# Fitting a minibinder to a DUF3515 family protein

Let's begin with a proline. Its ring sits at the start of a helix in our target, a DUF3515 family protein from Pseudokineococcus. From there the site runs past small and hydrophobic side chains to an arginine and a glutamate, with loops and another helix alongside.

Our target: MTGTAPRRRALVAATALLLLPGCGGSPVAAPAAPEAADPGCASVLVLVREVDELAGLPRVASTGQSTAAWASPDRSEQVVLRCGVDLPGPTTDACLSVDGVDWVASDAEASPPWTTYGRAPATQVAVTGDLTAADVLPGLGGAVEALEARRSCS

Our starting minibinder, 90 residues long: NKKVLKKLPKFFEEVVKDLRENGFSESEARNIVQENVVDLYDDVLEILSSDDPEKKLEEYKEKYKKKYAKDKKLAEILVEALEKLLKLLQ

Here is the predicted structure of the unmutated complex.
Amino acid sequence: MTGTAPRRRALVAATALLLLPGCGGSPVAAPAAPEAADPGCASVLVLVREVDELAGLPRVASTGQSTAAWASPDRSEQVVLRCGVDLPGPTTDACLSVDGVDWVASDAEASPPWTTYGRAPATQVAVTGDLTAADVLPGLGGAVEALEARRSCS
Amino acid sequence: NKKVLKKLPKFFEEVVKDLRENGFSESEARNIVQENVVDLYDDVLEILSSDDPEKKLEEYKEKYKKKYAKDKKLAEILVEALEKLLKLLQ
Repeated sequence: MTGTAPRRRALVAATALLLLPGCGGSPVAAPAAPEAADPGCASVLVLVREVDELAGLPRVASTGQSTAAWASPDRSEQVVLRCGVDLPGPTTDACLSVDGVDWVASDAEASPPWTTYGRAPATQVAVTGDLTAADVLPGLGGAVEALEARRSCS
Repeated sequence: NKKVLKKLPKFFEEVVKDLRENGFSESEARNIVQENVVDLYDDVLEILSSDDPEKKLEEYKEKYKKKYAKDKKLAEILVEALEKLLKLLQ
């Protein structure tokens, strides 16, 4: 019996609190994208773990495969990342280049999701609340640029 | 370091390929990688930051052998993936 350390029964909760920053509160809903199991998304997932805070929002748990989330305690402000969405085709929609990563919006509404352009698999970032693309996207480039750019917006 | 990070997609594709060559379907192999990718990466970081990396490596190899004791070939592939990822990130 390895009872010298009941850490697995009693101390695990304390250790888990130290090892799982941002795991307080309910998970943010983030449905898995169609290509969430693409091994390129494994790379995005491990690299996005380095982003403990985004636009002032702490990292929180998310529900779907190859997803990440940051949110306010009351969840009124959320950023949801989903790797493996459909690749955007050539388009006249808004395009932003942020630190060498190109992002396109699929619809020009007030808070459109932004999807990486020219990299496969594609990663989508959706924002709930008052945050803008400029608040959010600079913090995510490091995670997605591991996937080689094959095209650019311009 | 950013040059090394750009090798991660190919690395994980190769683990999927190894699993497929050993009897797993494409979907099974992809899901096995996804189930283990965070642990593999975190384990390598722990090894690299350890005072005794050789001892730590052996401890994590045993972790995967125990996790997949019912499927020794799967355990071998993940132990090999751990070793290869360690070399890639050194």

None of these binders has been made or tested, so every structure and outcome is a prediction.

That proline is target P39. Binder helix 1 lays L5, L8, P9, F12, E13 and V16 along the stretch from target L47 to P39, while helix 2 reaches from the loop around target A37 to R49. Each variant is built on the best design so far, which we'll call the template.

## 1. P9I

The P9I variant's affinity is estimated to be far lower than the template's. In helix 1, proline nestles against target S43, A146 and L147; with isoleucine, the binder cannot be reliably placed. Perhaps a branched side chain fits less well than the compact ring, or reshapes the helix. We keep proline.

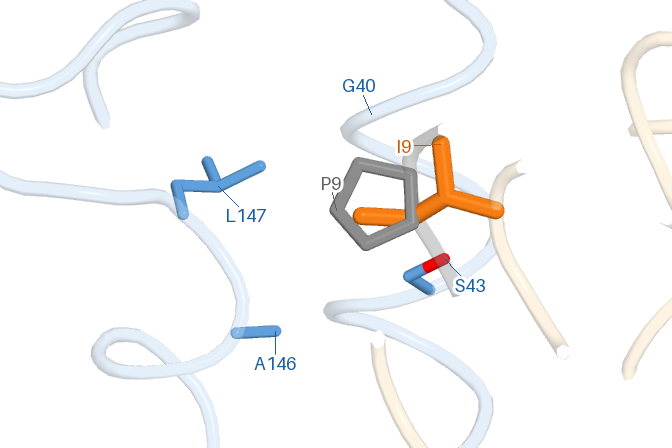
P9I, with the old side chain gray, the new one orange, and target G40, S43, A146 and L147 blue. Each close-up shows one of several predicted models, with close polar atoms joined by dashes; some don't hold up in repeat predictions, and the text doesn't count them.

## 2. L5F and K6I

Taken together, L5F and K6I appear binding-neutral in the prediction. Both lie early in helix 1. Phenylalanine meets target L47 as leucine does, and position 6 only grazes target A146 either way. Elsewhere, binder F12 reaches target V46 and binder Y41 hydrogen-bonds to target E50, without net benefit. Neither edit stays.

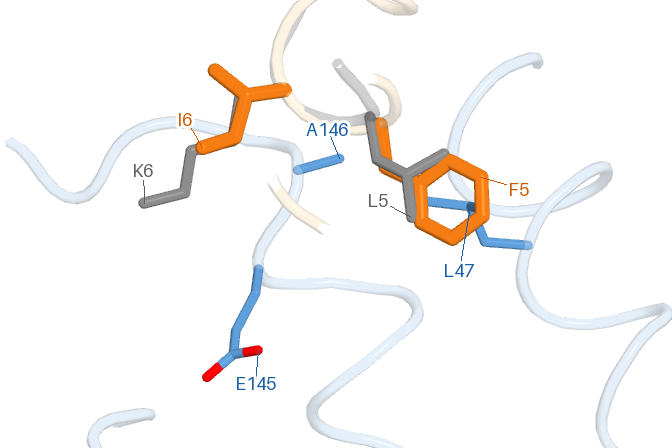
L5F and K6I beside target L47, E145 and A146.

## 3. L8V

Relative to the template, L8V is predicted to make a far poorer binder. This helix 1 leucine leans on target L47, and the variant has no dependable bound arrangement. Valine is shorter and less comfortable in helices, and either could matter. Leucine remains.

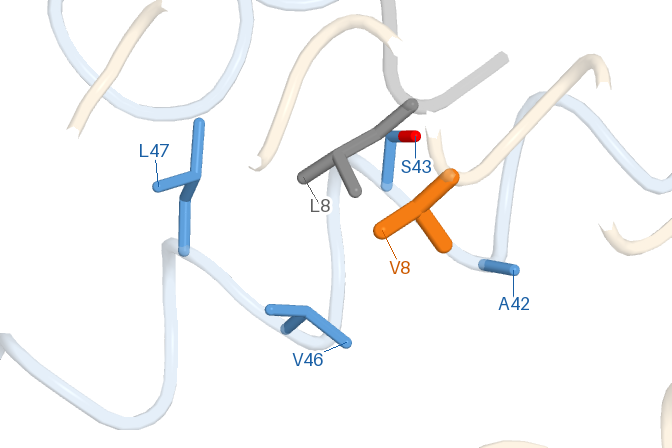
L8V with target A42, S43, V46 and L47.

## 4. L8F

Modelling of L8F places it far below the template. Again we trade leucine's contact with target L47 for an uncertain placement. Since smaller and larger hydrophobic residues both fare badly, I infer that leucine's shape matters here, and we retain it.

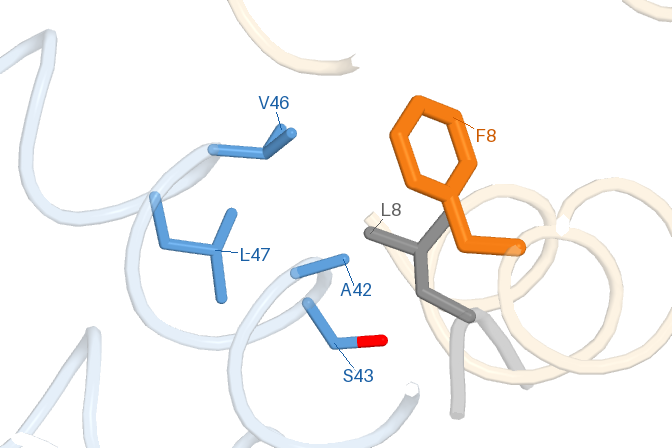
L8F with target A42, S43, V46 and L47.

## 5. Q34V

The Q34V variant's affinity is estimated to be higher than the template's. From helix 2, glutamine hydrogen-bonds to target S66 and the backbone of A36 and D38, and touches A37, A42 and Q65. Valine keeps only the contacts with A37 and Q65. Binder R30 also loses its salt bridge to target E35, and F12 leaves target P39.

So what do we gain? Binder L8 and F12 now meet target V46, and binder V37 meets target L45. Better hydrophobic packing may outweigh polar bonds that must compete with water. This becomes our template.

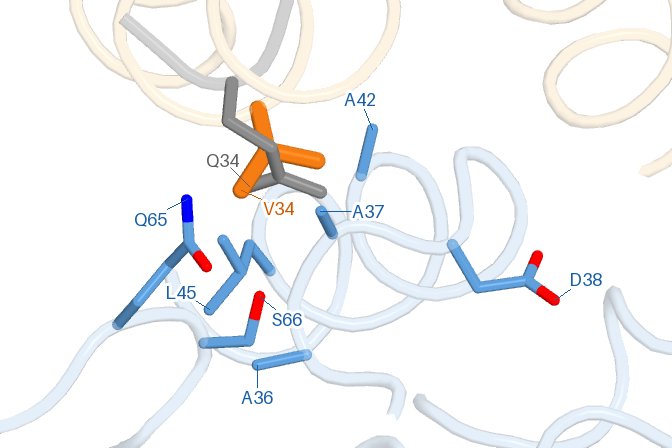
Q34V among target A36, A37, D38, A42, L45, Q65 and S66.

## 6. R30V

On its own, R30V is predicted to disfavor binding strongly. Even without its salt bridge, this helix 2 arginine lies against target A37 and P39, and with valine no trustworthy pose emerges. Arginine's long hydrocarbon stem probably supplies reach that valine lacks. Arginine stays.

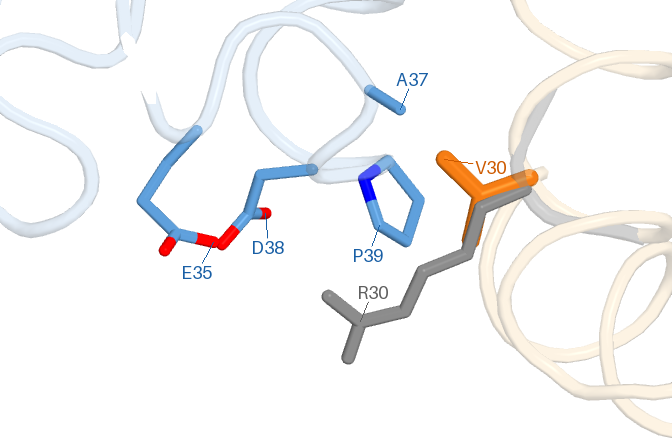
The R30V variant laid onto the template's pose, with target E35, A37, D38 and P39.

## 7. V79R

Compared with the template, V79R is expected to give an equivalent binder. Position 79 lies in helix 4, where neither side chain makes lasting contact with the target, which plausibly explains the indifference. The template is unchanged.

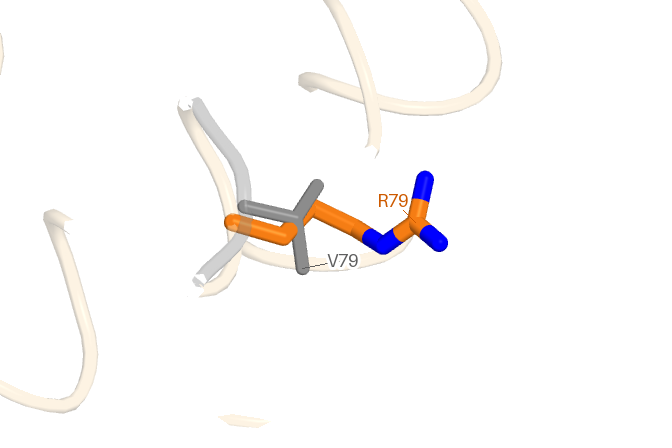
V79R, with no target residue close enough to draw.

## 8. E35N

Modelling of E35N places it far above the template. This is the binder's own E35, in helix 2, and it only brushes target Q65. Asparagine makes a hydrogen bond there. Its shorter, neutral amide can both donate and accept, which may suit a glutamine partner better. We carry N35 forward with V34.

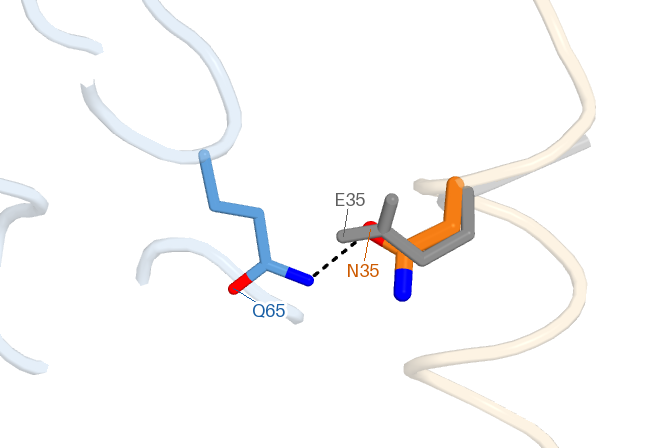
E35N beside target Q65.

## 9. V16I

The V16I variant's estimated affinity is lower than the template's. Both residues rest on target P39, but other helix 1 contacts disappear: binder L8, P9 and F12 part from target L47, S43 and V46, respectively. The extra carbon may nudge the helix out of place. We keep valine.

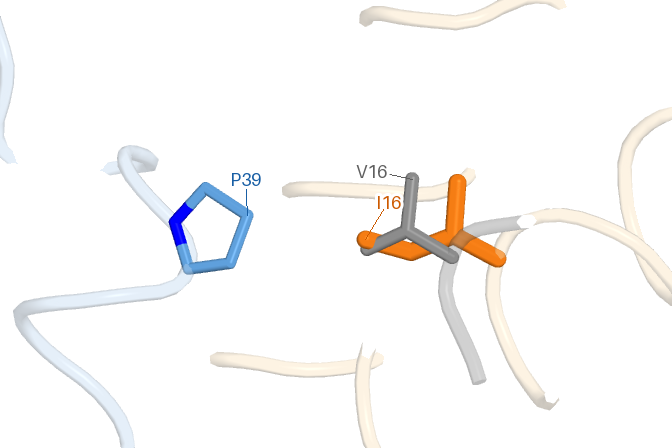
V16I beside target P39.

## 10. F12Y

Taken alone, F12Y appears to weaken predicted binding greatly. In the middle of helix 1, phenylalanine covers target A42, S43 and V46; tyrosine loses V46. Binder L8 also leaves target L47, V37 leaves target L45, and Y41 loses a hydrogen bond to target E50. The added hydroxyl may be hard to accommodate on this largely nonpolar patch. Phenylalanine stays.

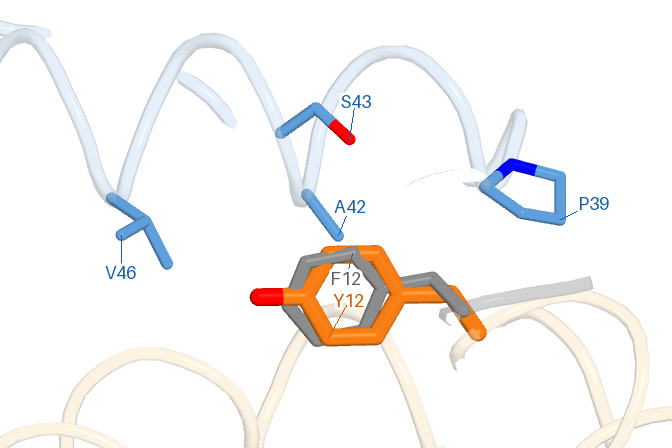
F12Y with target P39, A42, S43 and V46.

## 11. P9I and F12A

Relative to the template, P9I with F12A is predicted to make a much poorer binder. Proline at this stage contacts target S43, and isoleucine adds G40, A146 and L147. But alanine merely skims target P39 and A42, and binder L8, V37 and Y41 lose target L47, L45 and R49, respectively. Removing the aromatic ring may leave a hollow, though we cannot divide the blame. We take neither edit.

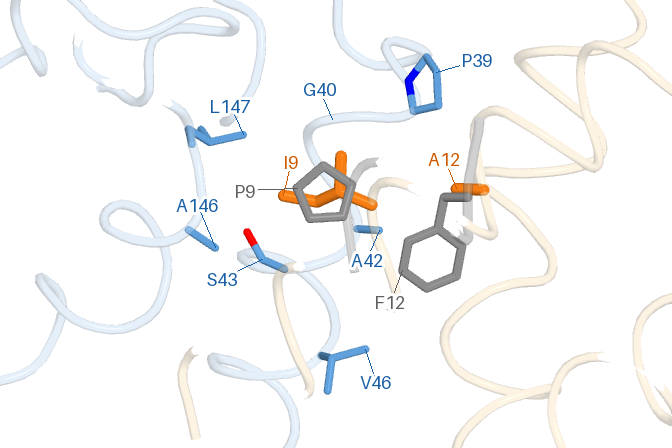
P9I and F12A with target P39, G40, A42, S43, V46, A146 and L147.

## 12. L19K

The prediction for L19K puts it below the template. Neither residue at this helix 1 position steadily touches the target. Elsewhere, binder L8 and Y41 lose packing against target L47 and E50, while binder P9 and D42 gain it against target L147 and R49. These contacts don't explain the result; lysine might disturb the binder's own fold. Leucine remains.

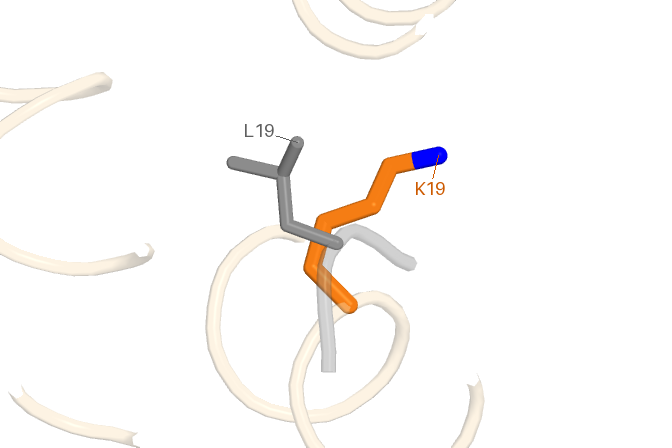
L19K, with no target residue near enough to show.

## 13. P9I

On the current template, P9I alone is estimated to lower affinity sharply. Proline sits against target S43, whereas isoleucine only grazes S43, A146 and L147. Binder L8, F12 and V38 also lose target L47, S43 and R49, respectively. This again suggests that proline helps seat helix 1, and we keep it.

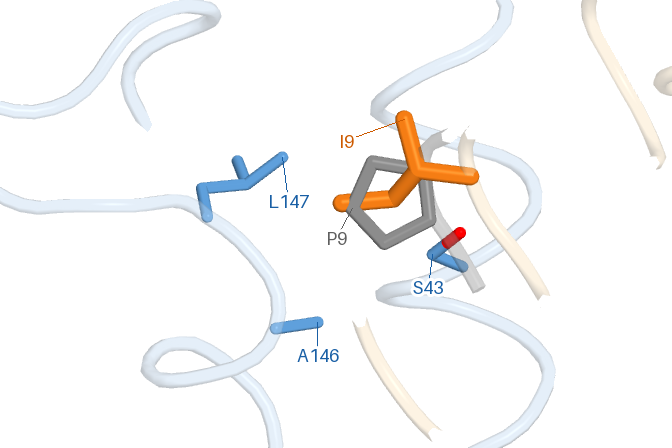
P9I with target S43, A146 and L147.

## 14. F12L and V34R

Together, F12L and V34R are predicted to disfavor binding heavily. In the template, F12 covers target A42, S43 and V46, and V34 meets target A37 and Q65. The variant finds no convincing pose. Leucine may underfill its place, or arginine may crowd the target's loops; we cannot separate the two. Both edits are dropped.

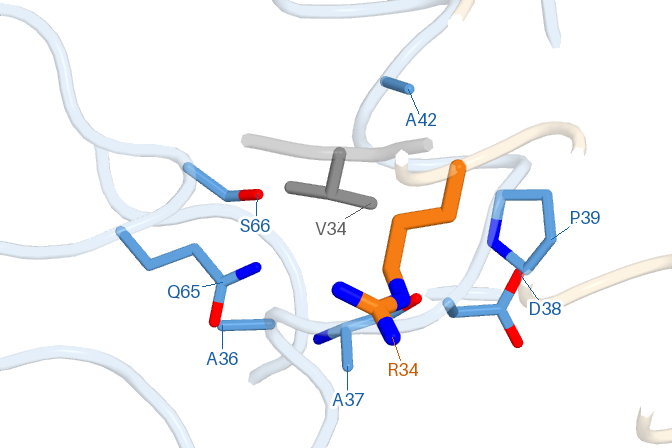
V34R among target A36, A37, D38, P39, A42, Q65 and S66.

## 15. V16A and D42E

Against the template, V16A with D42E is expected to make a far poorer binder. Alanine scarcely reaches target P39, where valine rests. In helix 2, glutamate preserves the salt bridge to target R49 and also lies against it, but binder V38 loses its contact with that arginine. Either disturbance could be responsible, and the template stands.

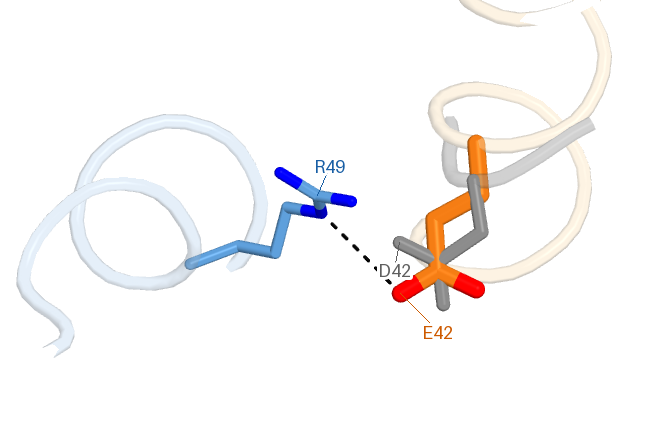
D42E beside target R49.

## 16. L5Q and L45N

Modelling of L5Q with L45N places the pair above the template. In helix 1, glutamine keeps leucine's contacts with target L47 and A146, adds E145, and hydrogen-bonds to the backbone of G142. Binder L8 also gains target S43. In helix 2, the binder's L45 only brushes target E50, and asparagine has no persistent partner. Glutamine is the tempting explanation, but no variant isolates it. We carry both forward.

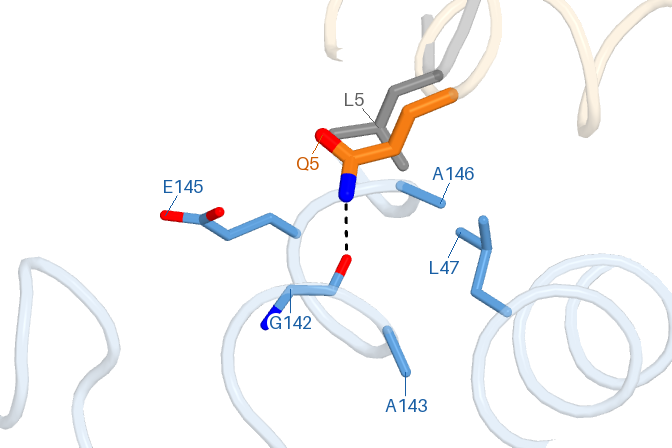
L5Q with target L47, G142, A143, E145 and A146.

## What this target wants

Our best design combines L5Q, Q34V, E35N and L45N. It is predicted to bind far better than the start, with a confidently modelled interface.

Its sequence: NKKVQKKLPKFFEEVVKDLRENGFSESEARNIVVNNVVDLYDDVNEILSSDDPEKKLEEYKEKYKKKYAKDKKLAEILVEALEKLLKLLQ

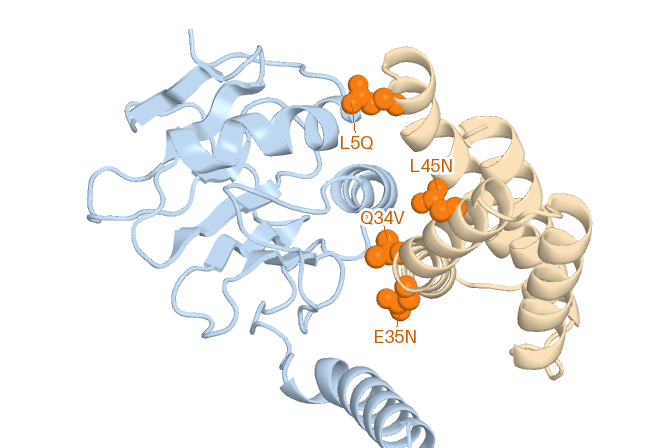
The whole final complex, target pale blue and binder pale orange, with side chains that differ from the start as orange spheres.

On binder helix 1, the predictions favor closely fitted nonpolar residues along target P39 to L47: leucine at 8, proline at 9, phenylalanine at 12 and valine at 16. Position 5 accommodates a glutamine that reaches the target's backbone, favored at least in company with N45.

On helix 2, they favor a long arginine at 30 against target A37 and P39, a compact valine at 34, and a neutral amide at 35 for target Q65. Binder V37 and V38 cover target L45, while binder Y41 and D42 engage target E50 and R49, though none of these is edited alone.

The predictions argue against resizing the fitted helix 1 residues, adding a hydroxyl at 12, shortening R30 to valine, or putting lysine at 19. They favor preserving the shape of the hydrophobic center, with well-placed amides at its edges.